# Substitutions in a minibinder against a hydrogenase maturation protease

The target was the hydrogenase maturation protease of *Immundisolibacter*.

Target sequence: MRQRVLGIGNGARRDDGVGVWVAQALAARLGDSLDVRVLGDDGFQLVDALGGIDAALLIDAVQSGAPPGTVHRFDAAREPLPPALLRCSTHLLGVAEAVELARALGQLPARVAVYGIEGADFGLGEGLSAPVAAAAAGLVEELATNLTDPPCTNTP

Starting binder sequence: PSPPMRRIIELYGEVTRRIREAKLKIRMQGASKAAVAELRKLQRQRRDAERMYPQLKRRLAAQ

Co-folded model of the target and the binder:
């Protein structure tokens, strides 16, 4: 099973770096066996990165009107992402649209999990706002557990 | 072209237009750090599209 973690965003723009932060934290915790890529605001790169794999885990910041630090979870392999998510990105080709484009091209992996973390501050500068940092840390713990074998390991 | 390829062509045209607008803004208002960064971002996006879909470059040149 070929799996890829895609952290999306810009670490120089406060909460827009949350996807990058989570992806890098997972890479640090789980080691080099985890295929982790950091992508900026280039939706073409995202479409490319979705190809040739069996499972994708996408993390990005969103601005949807929910409270900062809210974690939105989607199974994008089964259902199109919500239209509101399509409008939350500052990217030319946002995450939601890039996923749908990849689906239409026949390039979407069989499993696609998308995590959108509601941001509070997108100004210039490094570092996550407090509610976003707390949500990111919690998501890292959740995903680290899920990316390691479950308590009942399925050994072939 | 297929529907997803038509969308890719449309997006390529949009990034191209934004590059022209960003260059004009720099010429008229000056090359602030933000304006240069935006132009470089758009240029990178166009290069990535051209790498993935080389036919886009031929299509633009034919116009």
């Amino acid at each position: 099973m070929r799996q890829r973690v895609l952290g999306i965003g810009n670490g120089a723009r406060r909460d827009d770096g949350v996807g990058v932060w989570v992806a890098q934290a997972l890479a640090a915790r789980l080691g080099d066996s985890l295929d982790v890529r950091v992508l900026g605001d280039d939706g073409f790169q995202l479409v490319d990165a979705l190809g040739g794999i069996d499972a994708a885990l996408l993390i990005d910041a969103v601005q949807s009107g929910a409270p900062p630090g809210t974690v939105h979870r989607f199974d994008a392999a089964r259902e199109p992402l919500p239209p509101a998510l399509l409008r939350c990105s500052t990217h030319l080709l946002g995450v939601a649209e890039a996923v749908e484009l990849a689906r239409a091209l026949g390039q979407l992996p069989a499993r696609v999990a998308v995590y959108g973390i509601e941001g509070a501050d997108f100004g210039l500068g490094e570092g996550l706002s407090a509610p976003v940092a707390a949500a990111a840390a919690g998501l890292v713990e959740e995903l680290a557990t899920n990316l390691t074998d479950p308590p009942c390991t399925n050994t072939p | 072209p297929s529907p997803p390829m038509r969308r890719i062509i449309e997006l390529y045209g949009e990034v191209t237009r934004r590059i022209r607008e960003a260059k004009l803004k720099i010429r008229m208002q000056g090359a602030s750090k933000a304006a240069v960064a935006e132009l470089r971002k758009l240029q990178r996006q166009r290069r990535d599209a051209e790498r993935m879909y080389p036919q886009l470059k031929r299509r633009l040149a034919a116009q």

All structures and outcomes were computed predictions, not experimental measurements.

## 1. Met52 to Trp

Per the model, Met52 to Trp probably raised affinity, and this mutant became the parent. On the binder's second helix, methionine had touched target Phe44, Val47 and Asp48. Tryptophan kept the first two and reached target Leu93, Leu101 and Leu105 as the binder shifted, suggesting that its broad ring covered this hydrophobic patch better.

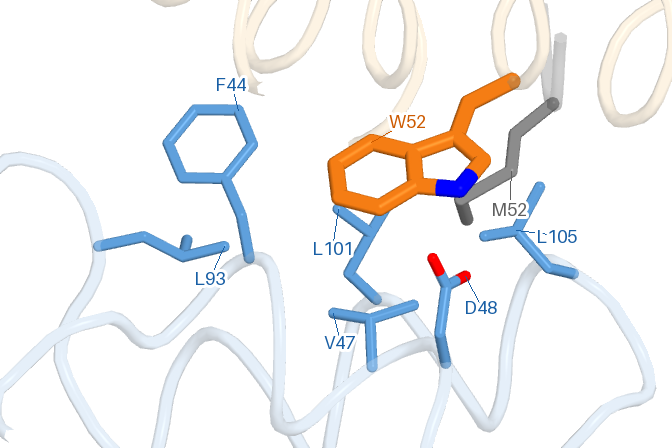
Met52 (gray, earlier binder overlaid on the new pose) to Trp (orange), with target Phe44, Val47, Asp48, Leu93, Leu101 and Leu105 (blue). Here and below, any dashes link polar atoms that lie close in one sampled model; the text goes by what most predictions agree on, which may be fewer bonds.

## 2. Ile8 to Leu

With Ile8 to Leu, the binder likely ranked above the parent, and the substitution was kept. Isoleucine, on the first helix, had rested against target Leu101, whereas leucine found no lasting partner. Binder Leu56 gained contact with target Leu105, so the benefit may have been indirect.

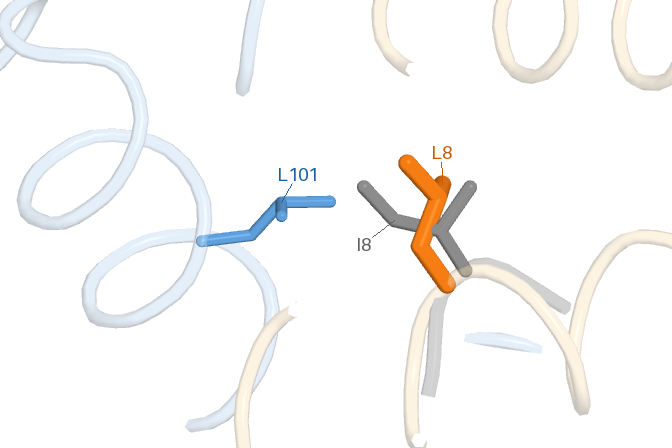
Ile8 to Leu, with target Leu101.

## 3. Trp52 to Tyr

The predicted affinity of the Trp52 to Tyr mutant came out far behind the parent's. Both side chains hydrogen-bonded to target Asp48 and touched target Phe44, Val47 and Leu105, but only tryptophan reached Leu101. The smaller ring probably spanned too little of the patch.

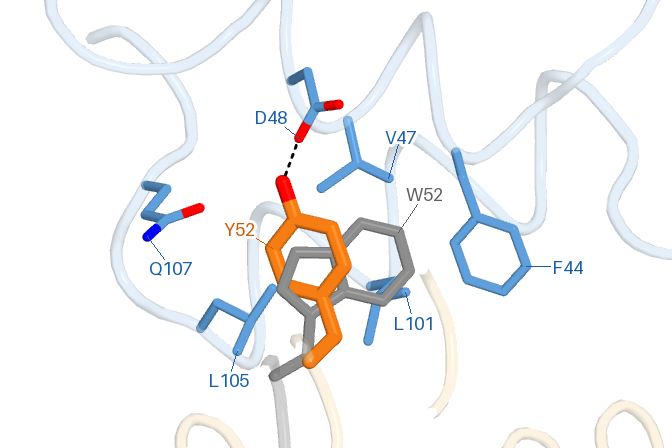
Trp52 to Tyr, with target Phe44, Val47, Asp48, Leu101 and Leu105.

## 4. Leu11 to Arg and Gln55 to Glu

Together, Leu11 to Arg and Gln55 to Glu were predicted to underperform the parent severely. Leu11 had nestled against target Phe44, Leu92 and Leu93, while Gln55 had hydrogen-bonded to target Gln107 and the Leu105 backbone. The mutant could not be placed reliably. Burying a charge at position 11 was a plausible cause, although neither substitution was tested alone.

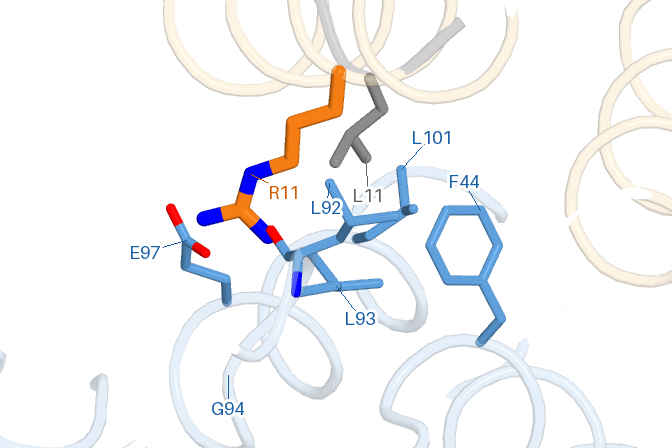
Leu11 to Arg, overlaid on the parent's pose, with target Phe44, Leu92 and Leu93.

## 5. Arg7 to Leu

According to the model, Arg7 to Leu probably improved affinity, and it was carried forward. This first-helix arginine had formed a salt bridge with target Glu97 and a hydrogen bond to the target Leu92 backbone. Leucine simply lay against Glu97. The polar bonds may not have repaid the cost of dehydrating and immobilizing arginine.

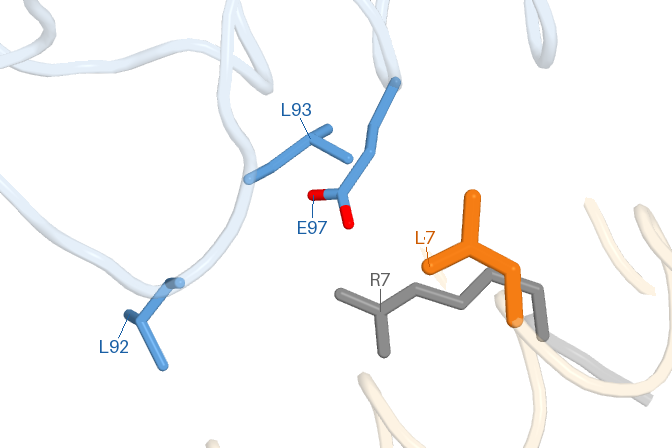
Arg7 to Leu, with target Leu92, Leu93 and Glu97.

## 6. Glu10 to Arg and Ala37 to Arg

With Glu10 to Arg and Ala37 to Arg, the binder likely surpassed the parent, and both were kept. Neither original residue had engaged the target consistently. Arg10 formed a salt bridge with target Glu97, while Arg37, on the second helix, remained unengaged. The new charge pair offered an explanation, but the two contributions were not separated.

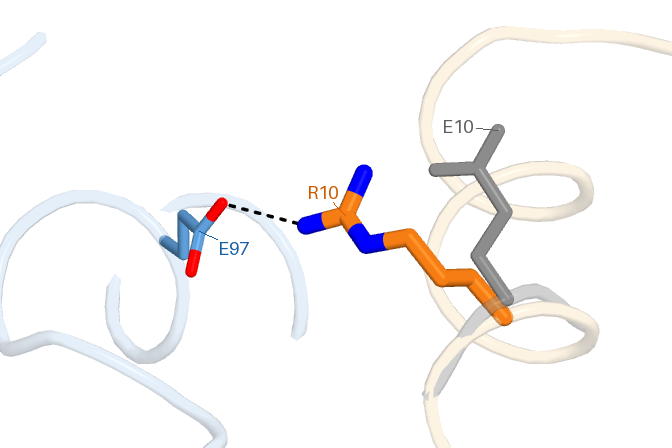
Glu10 to Arg, with target Glu97.

## 7. Arg10 to Pro

The computed affinity of the Arg10 to Pro mutant fell far short of the parent's. The salt bridge to target Glu97 disappeared, as did hydrogen bonds from binder Trp52 and Gln55 to target Asp48 and Leu105. Proline lacks a backbone amide hydrogen and may also have distorted the first helix.

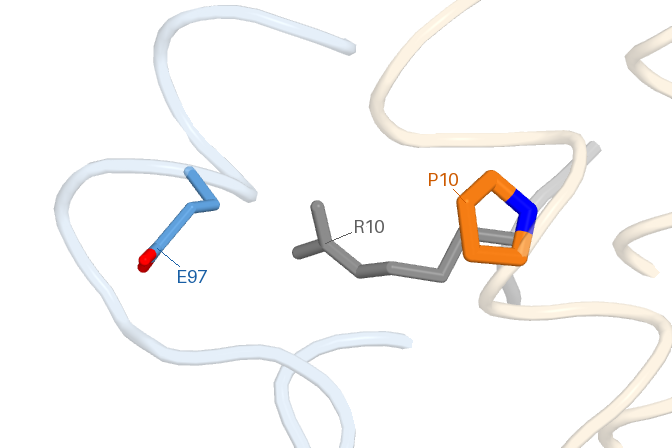
Arg10 to Pro, with target Glu97.

## 8. Leu11 to Ile and Gln45 to Leu

The combination of Leu11 to Ile and Gln45 to Leu stood far below the parent in the prediction. Ile11 retained target Phe44 and Leu93 but lost Leu92. On the second helix, Leu45 touched target Asp42 without replacing glutamine's hydrogen bond to it. Altered branching, a nonpolar group beside a carboxylate, or both could have been responsible.

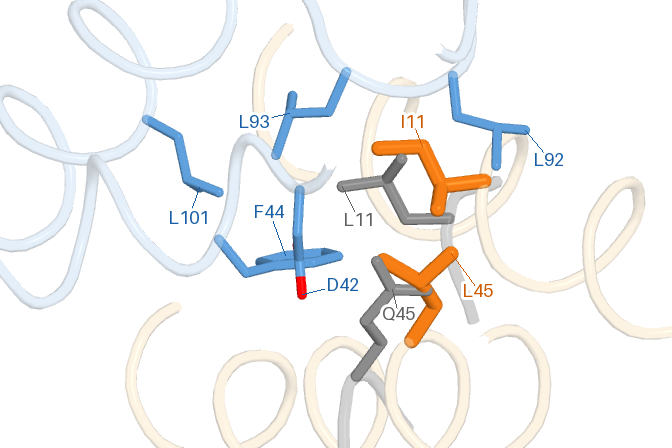
Leu11 to Ile and Gln45 to Leu, with target Asp42, Phe44, Leu92 and Leu93.

## 9. Leu7 to Ser

Per the model, Leu7 to Ser probably lowered affinity sharply. In the parent, leucine contacted target Leu93 and Glu97, whereas serine offered only a hydrogen bond to Glu97. That bond apparently could not compensate for the lost nonpolar surface.

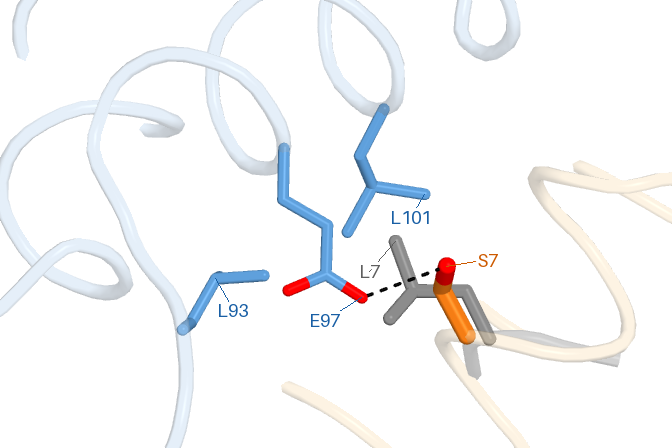
Leu7 to Ser, with target Leu93, Glu97 and Leu101.

## 10. Gln55 to Lys

With Gln55 to Lys, the binder likely ranked alongside the parent, which was retained. Lysine still touched target Leu105 and hydrogen-bonded to target Gln107. Glutamine's bond to the Leu105 backbone was lost, suggesting that it was dispensable at this second-helix position.

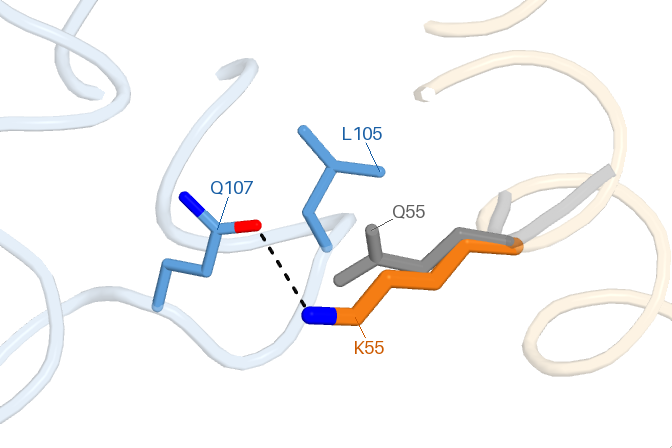
Gln55 to Lys, with target Leu105 and Gln107.

## 11. Leu7 to Asn

The modelled affinity of the Leu7 to Asn mutant came out behind the parent's. Asparagine gave up leucine's contacts with target Leu93 and Glu97 and made no stable replacements, again pointing to a preference for nonpolar packing here.

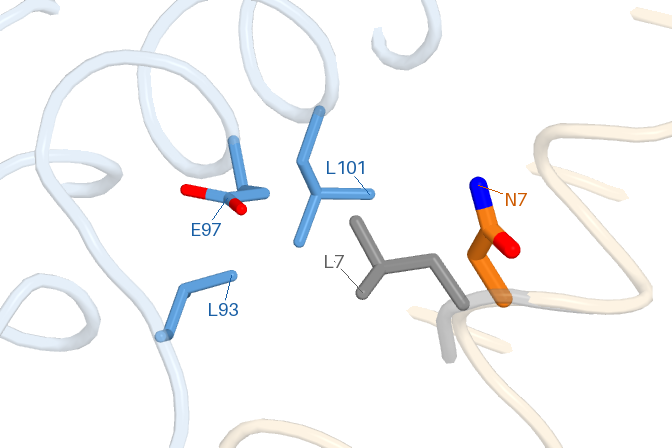
Leu7 to Asn, with target Leu93, Glu97 and Leu101.

## 12. Leu56 to Val

Leu56 to Val roughly matched the parent in the prediction and was not adopted. Both residues touched target Ala104 and Leu105 from the second helix. A smaller hydrophobic group seemed sufficient, even though binder Trp52 and Gln55 lost hydrogen bonds to the target.

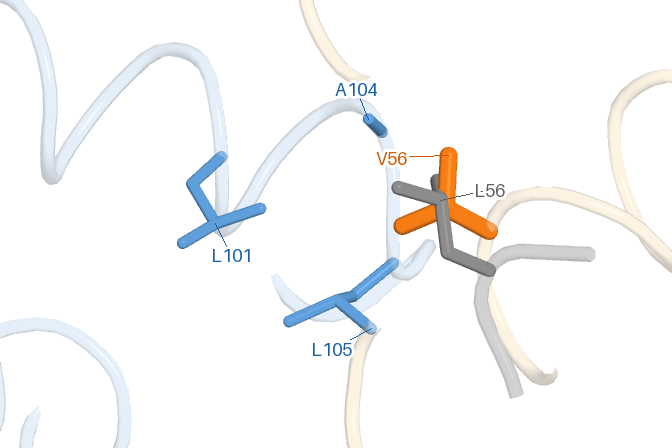
Leu56 to Val, with target Leu101, Ala104 and Leu105.

## 13. Asp48 to Arg

In the model, binder Asp48 to Arg probably left affinity about unchanged, and the parent was kept. The aspartate had sat near the target's own, like-charged Asp48. Arginine formed a salt bridge with that residue and touched target Phe44 and Gln45. These seemingly favorable contacts did not explain the neutral result.

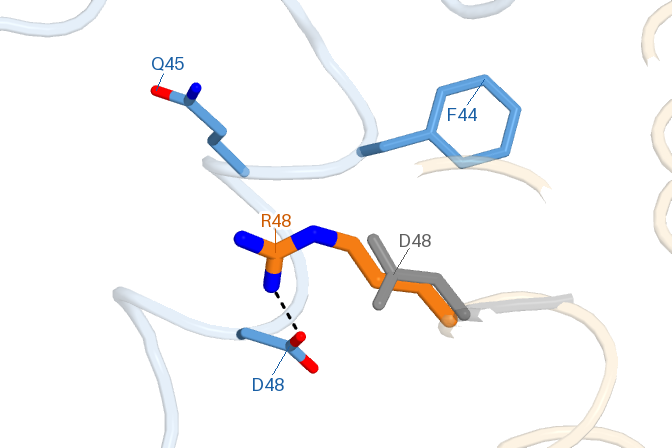
Binder Asp48 to Arg, with target Phe44, Gln45 and Asp48.

## 14. Arg10 to Glu and Trp52 to Met

With Arg10 to Glu and Trp52 to Met, the binder likely ranked far below the parent. Restoring these starting residues removed the salt bridge to target Glu97, along with tryptophan's contact with target Leu101 and hydrogen bond to target Asp48. The loss agreed with the earlier gains but could not be apportioned.

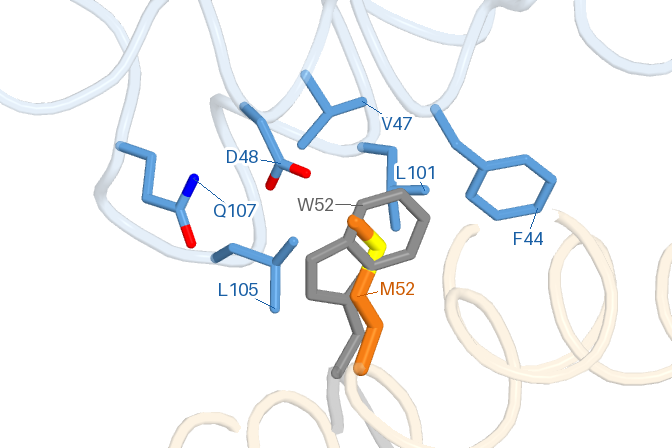
Trp52 to Met, with target Phe44, Val47, Asp48, Leu101 and Leu105.

## 15. Leu11 to Met

The predicted affinity of the Leu11 to Met mutant trailed the parent's. Like isoleucine, methionine kept target Phe44 and Leu93 but missed Leu92. Leucine's shape, beyond its hydrophobicity, therefore appeared to matter.

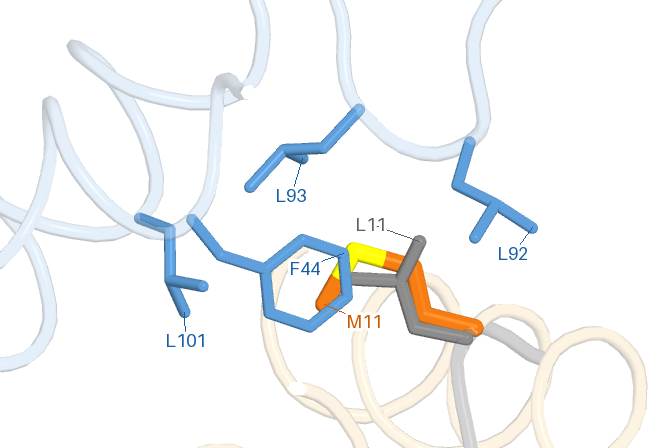
Leu11 to Met, with target Phe44, Leu92, Leu93 and Leu101.

## 16. Pro4 to Glu and Arg59 to Leu

Pro4 to Glu with Arg59 to Leu was predicted to underperform the parent by a wide margin. Early in the first helix, Glu4 kept proline's contact with target Ala104 but brought negative charge near target Glu100. On the second helix, Leu59 lost arginine's hydrogen bond to the target Ala104 backbone and its contacts with target Leu105 and Gly106. Either change could have been costly.

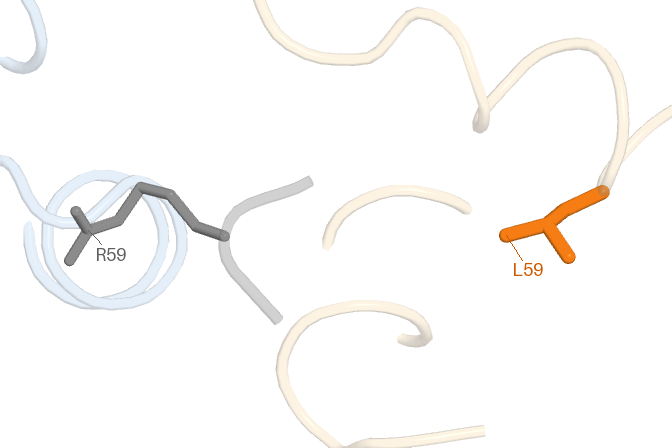
Arg59 to Leu, with the parent overlaid on the new pose and no target residue near enough to draw.

## 17. Arg18 to Lys

Per the model, Arg18 to Lys probably did not alter affinity, and it was not adopted. Both side chains leaned on target Leu92 from the first helix, presumably through their similar aliphatic stems.

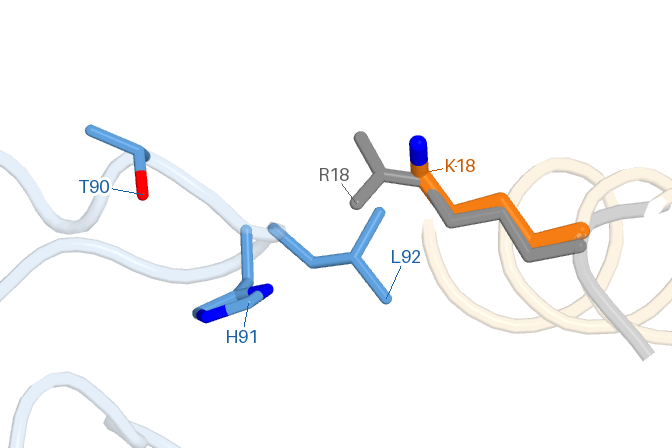
Arg18 to Lys, with target Thr90, His91 and Leu92.

## 18. Arg51 to His and Arg59 to Ala

With Arg51 to His and Arg59 to Ala, the binder likely fell far below the parent. His51, on the second helix, lost arginine's salt bridge to target Asp48. Ala59 still touched target Leu105 but no longer reached Gly106 or bonded to the Ala104 backbone. At least one arginine thus seemed important.

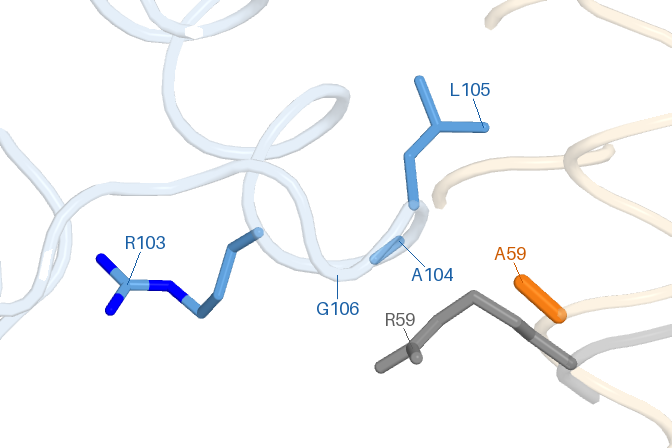
Arg59 to Ala, with target Arg103, Ala104, Leu105 and Gly106.

## 19. Leu7 to Lys

The computed affinity of the Leu7 to Lys mutant came out far behind the parent's. Lysine lost leucine's contact with target Leu93 and formed a salt bridge with target Glu97, while binder Arg10 lost its own. The mutant apparently sacrificed packing merely to exchange one charge pair for another.

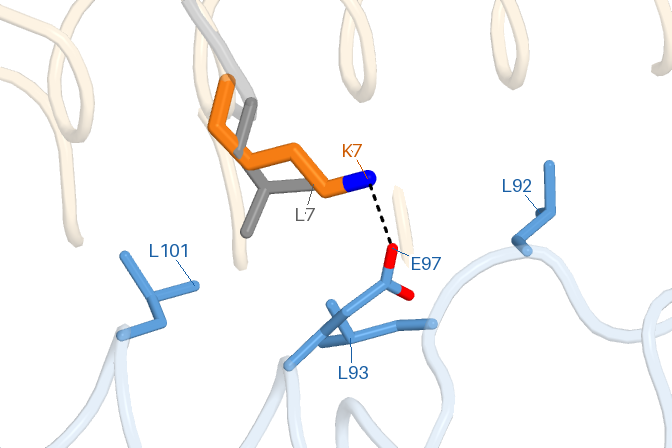
Leu7 to Lys, with target Leu92, Leu93, Glu97 and Leu101.

## Final design and target preferences

The best design was mutant 6, predicted to bind far better than the starting binder, with a confidently modelled interface. It carried Arg7 to Leu, Ile8 to Leu, Glu10 to Arg, Ala37 to Arg and Met52 to Trp.

Final binder sequence: PSPPMRLLIRLYGEVTRRIREAKLKIRMQGASKAAVRELRKLQRQRRDAERWYPQLKRRLAAQ

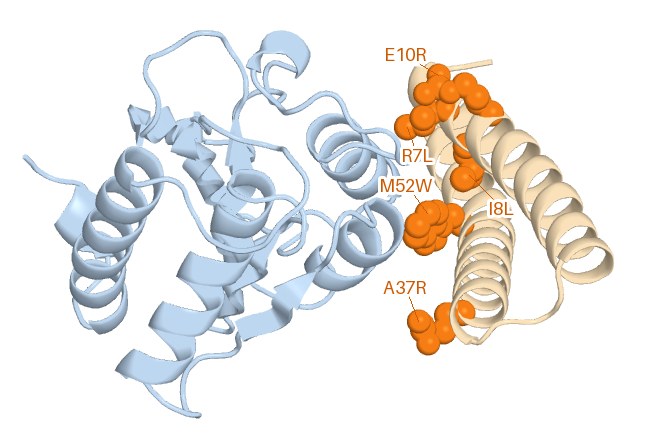
The final complex, with the target pale blue, the binder pale orange and the substituted side chains as orange spheres.

The predictions favored a closely fitted hydrophobic center: tryptophan at binder position 52 spanning target Phe44, Val47, Leu101 and Leu105, leucine at 11 against target Phe44, Leu92 and Leu93, and leucine at 7 beside target Leu93. Leucine was also preferred to isoleucine at 8, perhaps indirectly.

Around this center, they favored arginines at 10 and 51 facing target Glu97 and Asp48, glutamine at 45 bonding to target Asp42, and arginine at 59 reaching the target Ala104 backbone, although this evidence came mostly from paired substitutions. Lysine at 18 or 55, arginine at 48 and valine at 56 were tolerated without gain.

The predictions disfavored polar or charged residues at 7, replacements for leucine at 11, smaller side chains at 52 and proline at 10. An added hydrogen bond or salt bridge did not by itself ensure better predicted binding.